# Varying a minibinder against a CENP-V/GFA domain-containing protein

The target is a CENP-V/GFA domain-containing protein from Sphingomonadales.

Target sequence: MSDTPEQITGHCLCGAVTVTATPAKPHLEACHCEMCRRWCGSAYLAVQSDTAPQFTGEEHITRFKSSNWAERGFCSKCGSNLFYCFTPTGSYSFLAGLFDDLGDRVLAEEIFVDEQPDYYAFVQETTRKTGPELIAEAKEAGFTFD

Starting binder: GGHYHFVVSDENGAKFFALFDRVRADPKNLEAVIKELLQIMKATPEDSDDYDFMVVIHVHLIKKWIAYLKEHGGDKYEEAKKKYPAVLEQ

This is the structural model for those sequences.
Amino acid sequence: MSDTPEQITGHCLCGAVTVTATPAKPHLEACHCEMCRRWCGSAYLAVQSDTAPQFTGEEHITRFKSSNWAERGFCSKCGSNLFYCFTPTGSYSFLAGLFDDLGDRVLAEEIFVDEQPDYYAFVQETTRKTGPELIAEAKEAGFTFD
Amino acid sequence: GGHYHFVVSDENGAKFFALFDRVRADPKNLEAVIKELLQIMKATPEDSDDYDFMVVIHVHLIKKWIAYLKEHGGDKYEEAKKKYPAVLEQ
Repeated sequence: MSDTPEQITGHCLCGAVTVTATPAKPHLEACHCEMCRRWCGSAYLAVQSDTAPQFTGEEHITRFKSSNWAERGFCSKCGSNLFYCFTPTGSYSFLAGLFDDLGDRVLAEEIFVDEQPDYYAFVQETTRKTGPELIAEAKEAGFTFD
Repeated sequence: GGHYHFVVSDENGAKFFALFDRVRADPKNLEAVIKELLQIMKATPEDSDDYDFMVVIHVHLIKKWIAYLKEHGGDKYEEAKKKYPAVLEQ
């Protein structure tokens, strides 16, 4: 709790790209969806950020348009995967392994668990949500204003 | 968060691109865009992929607006926190 940094800084394997971001949550999450597993070679272990990150070496970031609404960024020099970006809002999900100091943050949430294959599991006690549950939760949040 | 995959109709896709362009042009437009998106949602069948997409977008835009207000908005930030408490928990 007391040693969790407000801003975090990380880099790709070769160091050509650095990123400074403000995490939106006090914990990490893992996405088990098929696209994330194909892209990462594993569950996507993520730090969420809802504000604009600061990059250096941005000329070395290749952005792959993985859907009409999302880009996945990687370093063109070393191949390190960097982020998923929800392009309509510029909201980033960074790969946790980029960052040297995540403070006290631990994995506490897993999403798209209905797409998780049988060959792995995390031992942490987490909140686990399926794709349909995520949509249902967003519906509740979107209609609780006023 | 979430890494969603949506198939959106061409008709509503065009509306969304127009809304997103306004947000990218100036984040001060977020409040108005959020209200416009809600109107489109109310006119869209709740069992459609378009509706599910809009629900997710709506929450993301609210989060973006609250984050903007935290850095720029003063009293508006506190008003937004009271209006969208469930969004802040995500």

Every structure here, and every gain, loss or tie, is computed rather than measured.

## 1. F20H + E71R

What happens when binder F20, which rests on target P88, becomes histidine, while E71, with no steady target contact, becomes arginine? The variant underperforms in silico, so the starting binder remains the working design. No reliable bound arrangement emerges. A polar ring may suit the nonpolar proline poorly, though the charge reversal could also contribute.

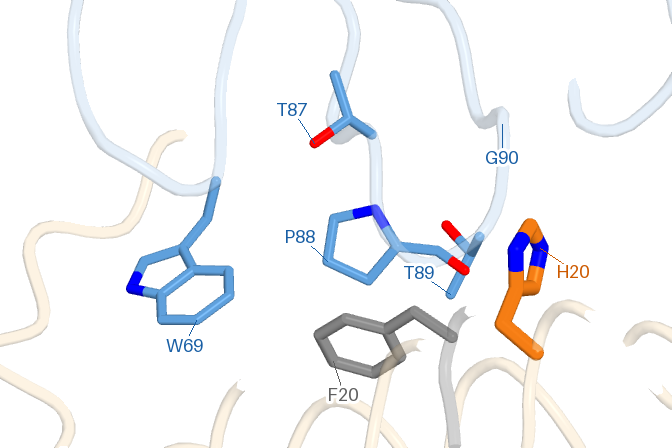
F20H, with the old side chain gray, the new one orange and target residues, including P88 and T89, blue. Throughout, dashed lines are the polar contacts of just the one model drawn; the description keeps to bonds found in a majority of the models.

## 2. D52A

Does binder D52 need its side chain, which lies against target I135 and forms a salt bridge with K139? The alanine variant scores about level with the working design and is set aside. A52 only grazes I135, but binder E46 now pairs with K139, which may compensate.

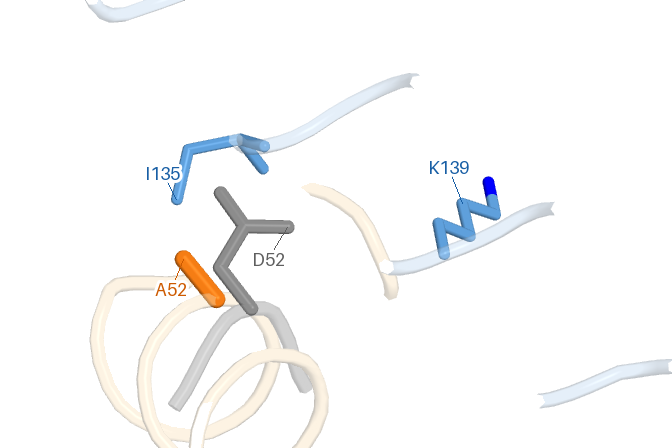
D52A beside target I135 and K139.

## 3. H5T + V55M

What follows from shrinking binder H5, against target C33 and M35, while lengthening binder V55, against target A138 and K139? The pair is predicted to destabilize the complex and is dropped. The binder cannot be placed with confidence, so lost loop packing and crowding by methionine are only possibilities.

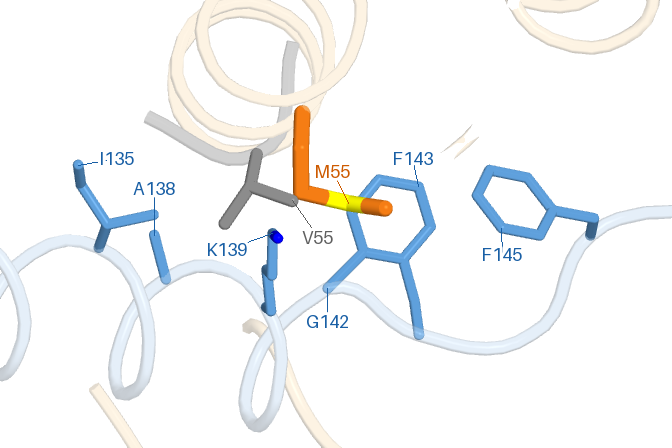
V55M near target I135, A138, K139 and F143.

## 4. G1S + H60F

How does the binder respond to serine at G1, which brushes target K25, E29, Q48 and I111, and phenylalanine at H60, which contacts target F86? The prediction hardly moves, and neither mutation is kept. S1 hydrogen-bonds to K25 and F60 reaches both F86 and target T89, but binder Y51 leaves target F143, perhaps offsetting those gains.

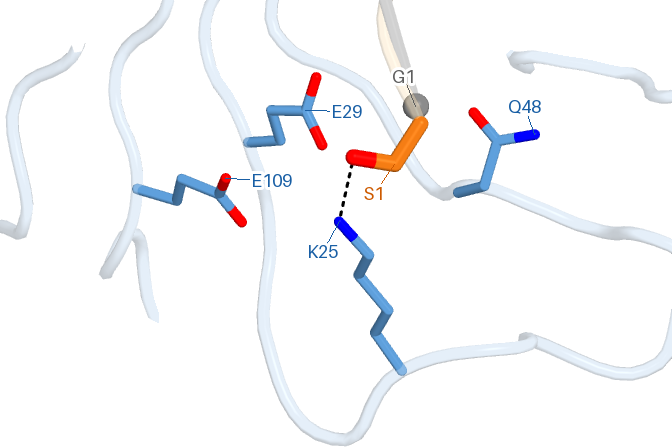
G1S with target K25, E29 and Q48.

## 5. G2Y + H58N

What if binder G2, lightly touching target E29, Y84 and I111, becomes tyrosine, and binder H58, against target G142, becomes asparagine? The variant ties in silico, leaving the working design unchanged. The Y2 backbone hydrogen-bonds to target Y84, while N58 only skims target F143. Binder Y4 and Y51 lose target L134 and F143 respectively, so gains and losses may cancel.

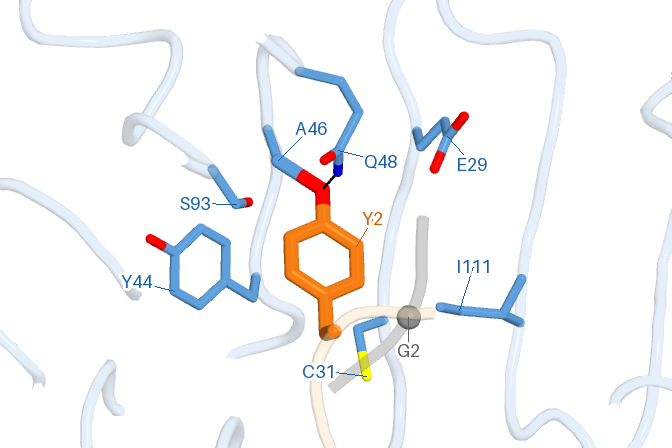
G2Y among target E29, Y44, Q48 and I111.

## 6. Y51F

Does the hydroxyl matter on binder Y51, which lies against target K139 and F143? Removing it leaves predicted stability about the same, and tyrosine stays. F51 keeps both contacts, suggesting that the ring does the packing.

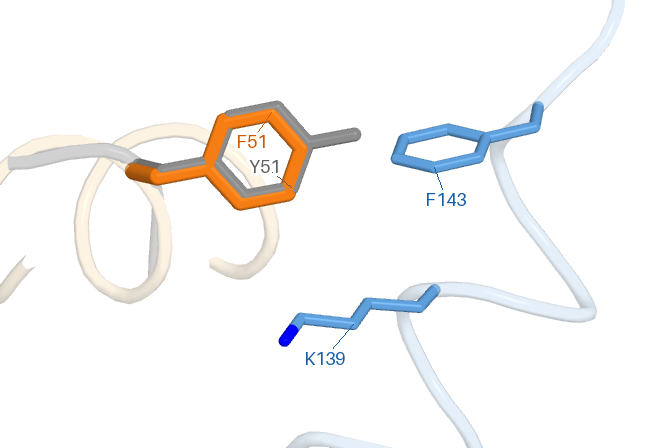
Y51F beside target K139 and F143.

## 7. F17N + F20M

What comes of replacing two rings in the binder's first helix, F17 at the edge of target W69 and F20 on target P88? The pair scores level and is not adopted. N17 still grazes W69 and M20 still covers P88. Binder F16 also reaches P88, and binder I62 meets target F145. Methionine appears to be an adequate nonpolar substitute here.

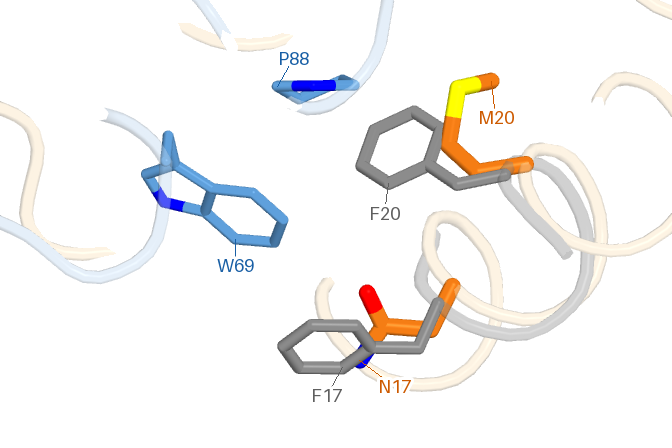
F17N + F20M with target W69 and P88.

## 8. L38M

How does flexible methionine compare with binder L38, which contacts target F145 from the second helix? The two perform alike in silico, so leucine remains. M38 settles on target F143 instead, plausibly an even trade between aromatic partners.

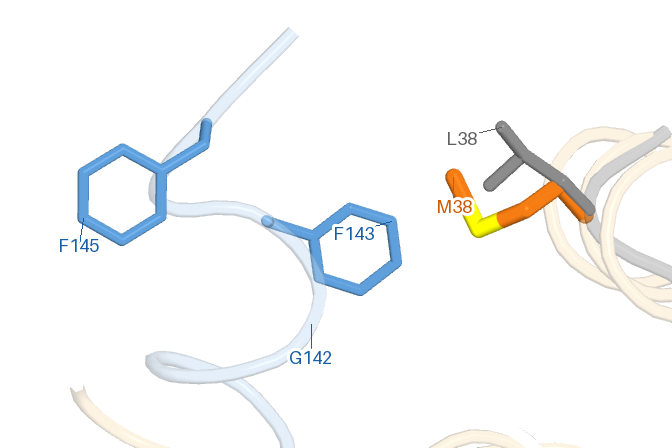
L38M near target G142, F143 and F145.

## 9. G13V + A86K

What do larger side chains do at binder G13, which has no steady target partner, and A86, which touches target A141? This variant outperforms the working design in silico and replaces it.

K86 keeps A141 and adds packing and a salt bridge with target E140, while V13 brushes target N68 and W69. Binder K63 pairs with target D50 and binder K83 meets target T144, although binder Y51 loses target F143. The new charge pairs are a plausible cause, but neither mutation is tested alone.

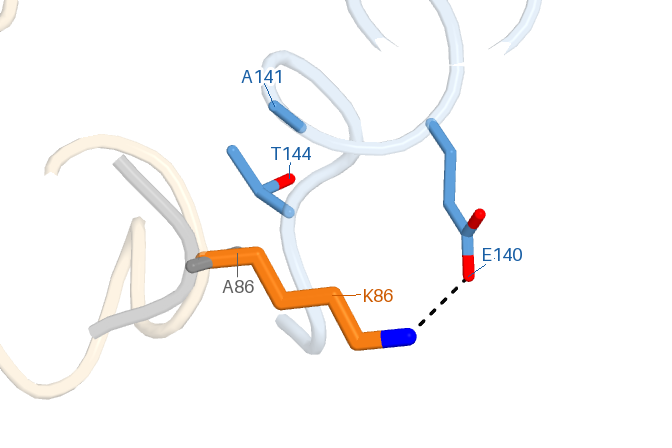
A86K with target E140, A141 and T144.

## 10. F16V

What happens when binder F16, resting on target W69, shrinks to valine? The mutation is predicted to stabilize the complex and joins the working design.

V16 sits against target P88. Binder H5 gains target C33, binder F6 gains W69, and binder D10 hydrogen-bonds to target N68. Meanwhile binder F17 and F20 leave W69, and binder K64 loses its hydrogen bond to the target T89 backbone. Removing a bulky ring may let the binder's opening loop settle around the tryptophan.

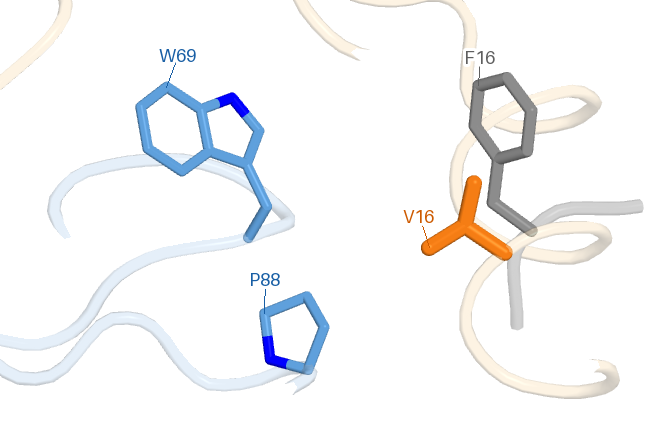
F16V with target W69 and P88.

## 11. I62E + K86H

How does the design fare with glutamate at binder I62, against target G142, and histidine at K86, which touches target A141 and pairs with E140? It scores below the working design and is discarded.

E62 keeps G142, and both it and binder H58 hydrogen-bond to the target F143 backbone. However, H86 loses the salt bridge, binder V87 and Q90 leave A141, and binder Y84 leaves G142. Loosening the binder's tail probably costs more than the new bonds return.

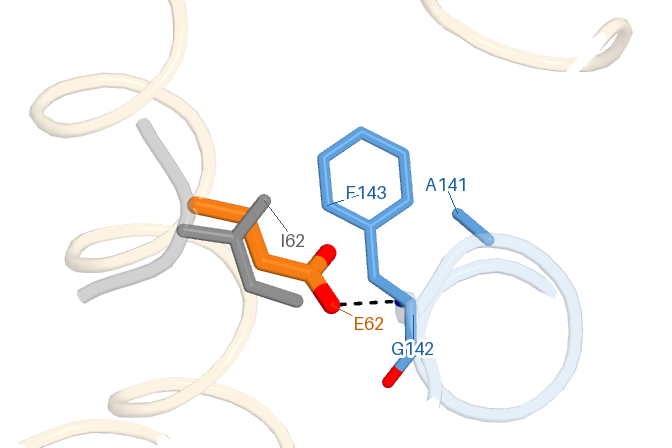
I62E beside target A141, G142 and F143.

## 12. G1E + F53L

What if binder G1, loosely touching target K25, E29, Q48 and I111, becomes glutamate, while F53, against target W69 and F86, becomes leucine? The variant scores far below the working design, which stands.

E1 contacts target Q48 and Y84, and its backbone hydrogen-bonds to E29. L53 keeps W69 but loses F86. Binder F16's replacement, V16, moves onto W69 along with F17, while binder F6 leaves it and binder D10 loses target N68. Repulsion near acidic E29, loss of the aromatic ring, or both could be responsible.

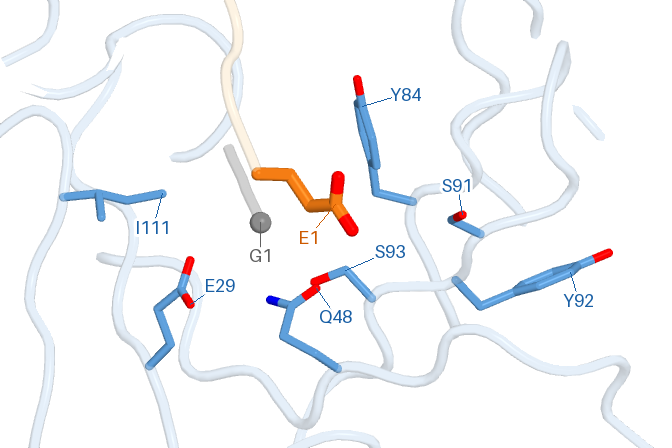
G1E among target E29, Q48 and Y84.

## 13. V13I + K83E

What results from enlarging binder V13, on target N68, and reversing the charge of binder K83, which skims target T144? The pair underperforms in silico and is left behind. I13 reaches both N68 and target W69, E83 rests on T144, and binder K64 regains its bond to the target T89 backbone. These added contacts do not explain the decline.

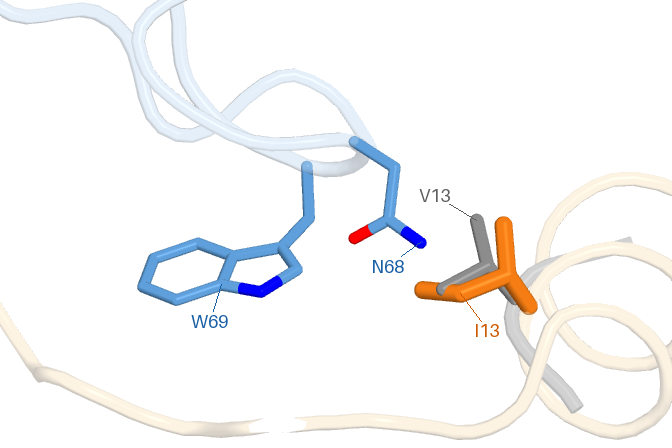
V13I beside target N68 and W69.

## 14. F20M + E46L

How does methionine at binder F20, now on target P88 and T89, combine with leucine at E46, which only grazes target K139? Together they score above the working design, and both are carried forward.

Each new residue keeps its predecessor's contacts. Binder F53 gains P88, while binder Y4 loses target L134. A flexible methionine may ease packing around the proline, but F20M was part of a tie in trial 7, so E46L or the changed surroundings may matter too.

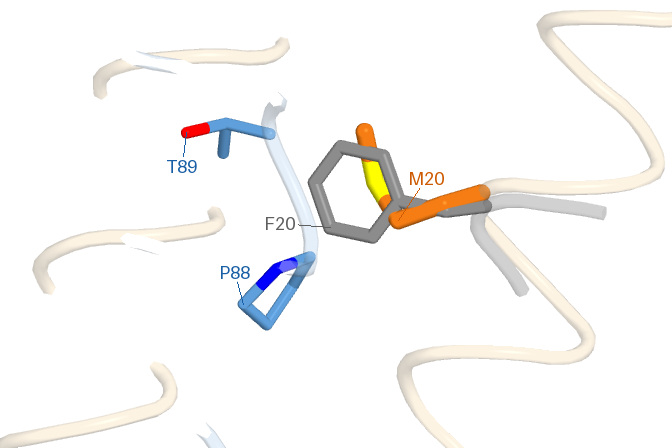
F20M against target P88 and T89.

## 15. S9N + H60R

What is the effect of asparagine at binder S9, in light contact with target N68, plus arginine at H60, now on target T89? The combination is predicted to destabilize the complex and is not kept.

R60 spreads across target F86, T89 and S91, but N9 has no steady partner. Binder V8 loses its backbone hydrogen bond to N68, and binder H5 and M20 lose target C33 and T89 respectively. Disturbing the opening loop may outweigh arginine's reach and the new links from binder K63 and K64 to target D50.

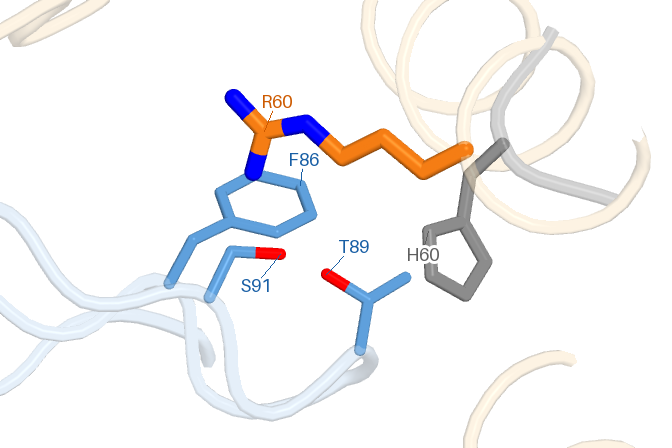
H60R with target F86, T89 and S91.

## 16. F17N + H60Y

What changes when binder F17, now against target T87 and P88, becomes asparagine, and H60, on target T89, becomes tyrosine? Predicted stability is much the same, and the working design holds. Y60 keeps T89, N17 only brushes P88, and binder V16 loses that proline. Other binder residues around P88 may cover it well enough.

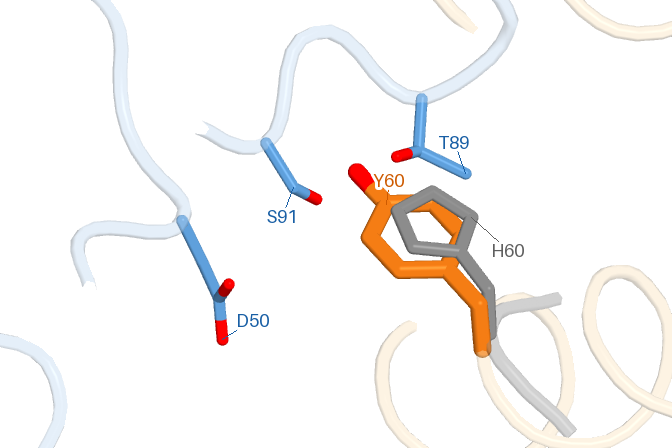
H60Y near target D50, T89 and S91.

## The resulting design

The best design overall carries G13V + F16V + F20M + E46L + A86K. It scores far above the start, and its interface is predicted with confidence.

Final binder: GGHYHFVVSDENVAKVFALMDRVRADPKNLEAVIKELLQIMKATPLDSDDYDFMVVIHVHLIKKWIAYLKEHGGDKYEEAKKKYPKVLEQ

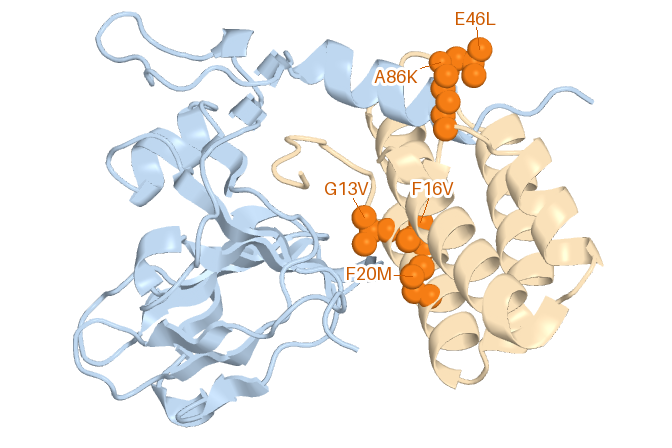
The final complex, with the target pale blue, the binder pale orange and side chains that differ from the start as orange spheres.

## What this target wants from a binder

The predictions favor a closely seated opening loop. Binder H3 nestles among target C31, C36, Y44 and Y84 and hydrogen-bonds to S93, though no trial varies it. Binder F6, V8 and D10 hold target N68 and W69 through packing and hydrogen bonds.

Around target W69, F86 and P88, they favor nonpolar side chains: valine at binder positions 13 and 16, methionine or phenylalanine at 20, and phenylalanine at 53. Along the target helix bearing A138 to A141, they favor compact valine at binder position 55 and a lysine at 86 that can pair with target E140. Binder positions 17, 38, 51 and 52 tolerate the substitutions tried, and 60 accepts aromatic rings.

The predictions argue most strongly against G1E + F53L. They also discourage H5T, V13I, F20H, V55M, H60R and K86H, though each comes with a second mutation that may account for the loss. Extra contacts alone are a poor guide, especially when they come at the expense of the binder's opening loop or tail.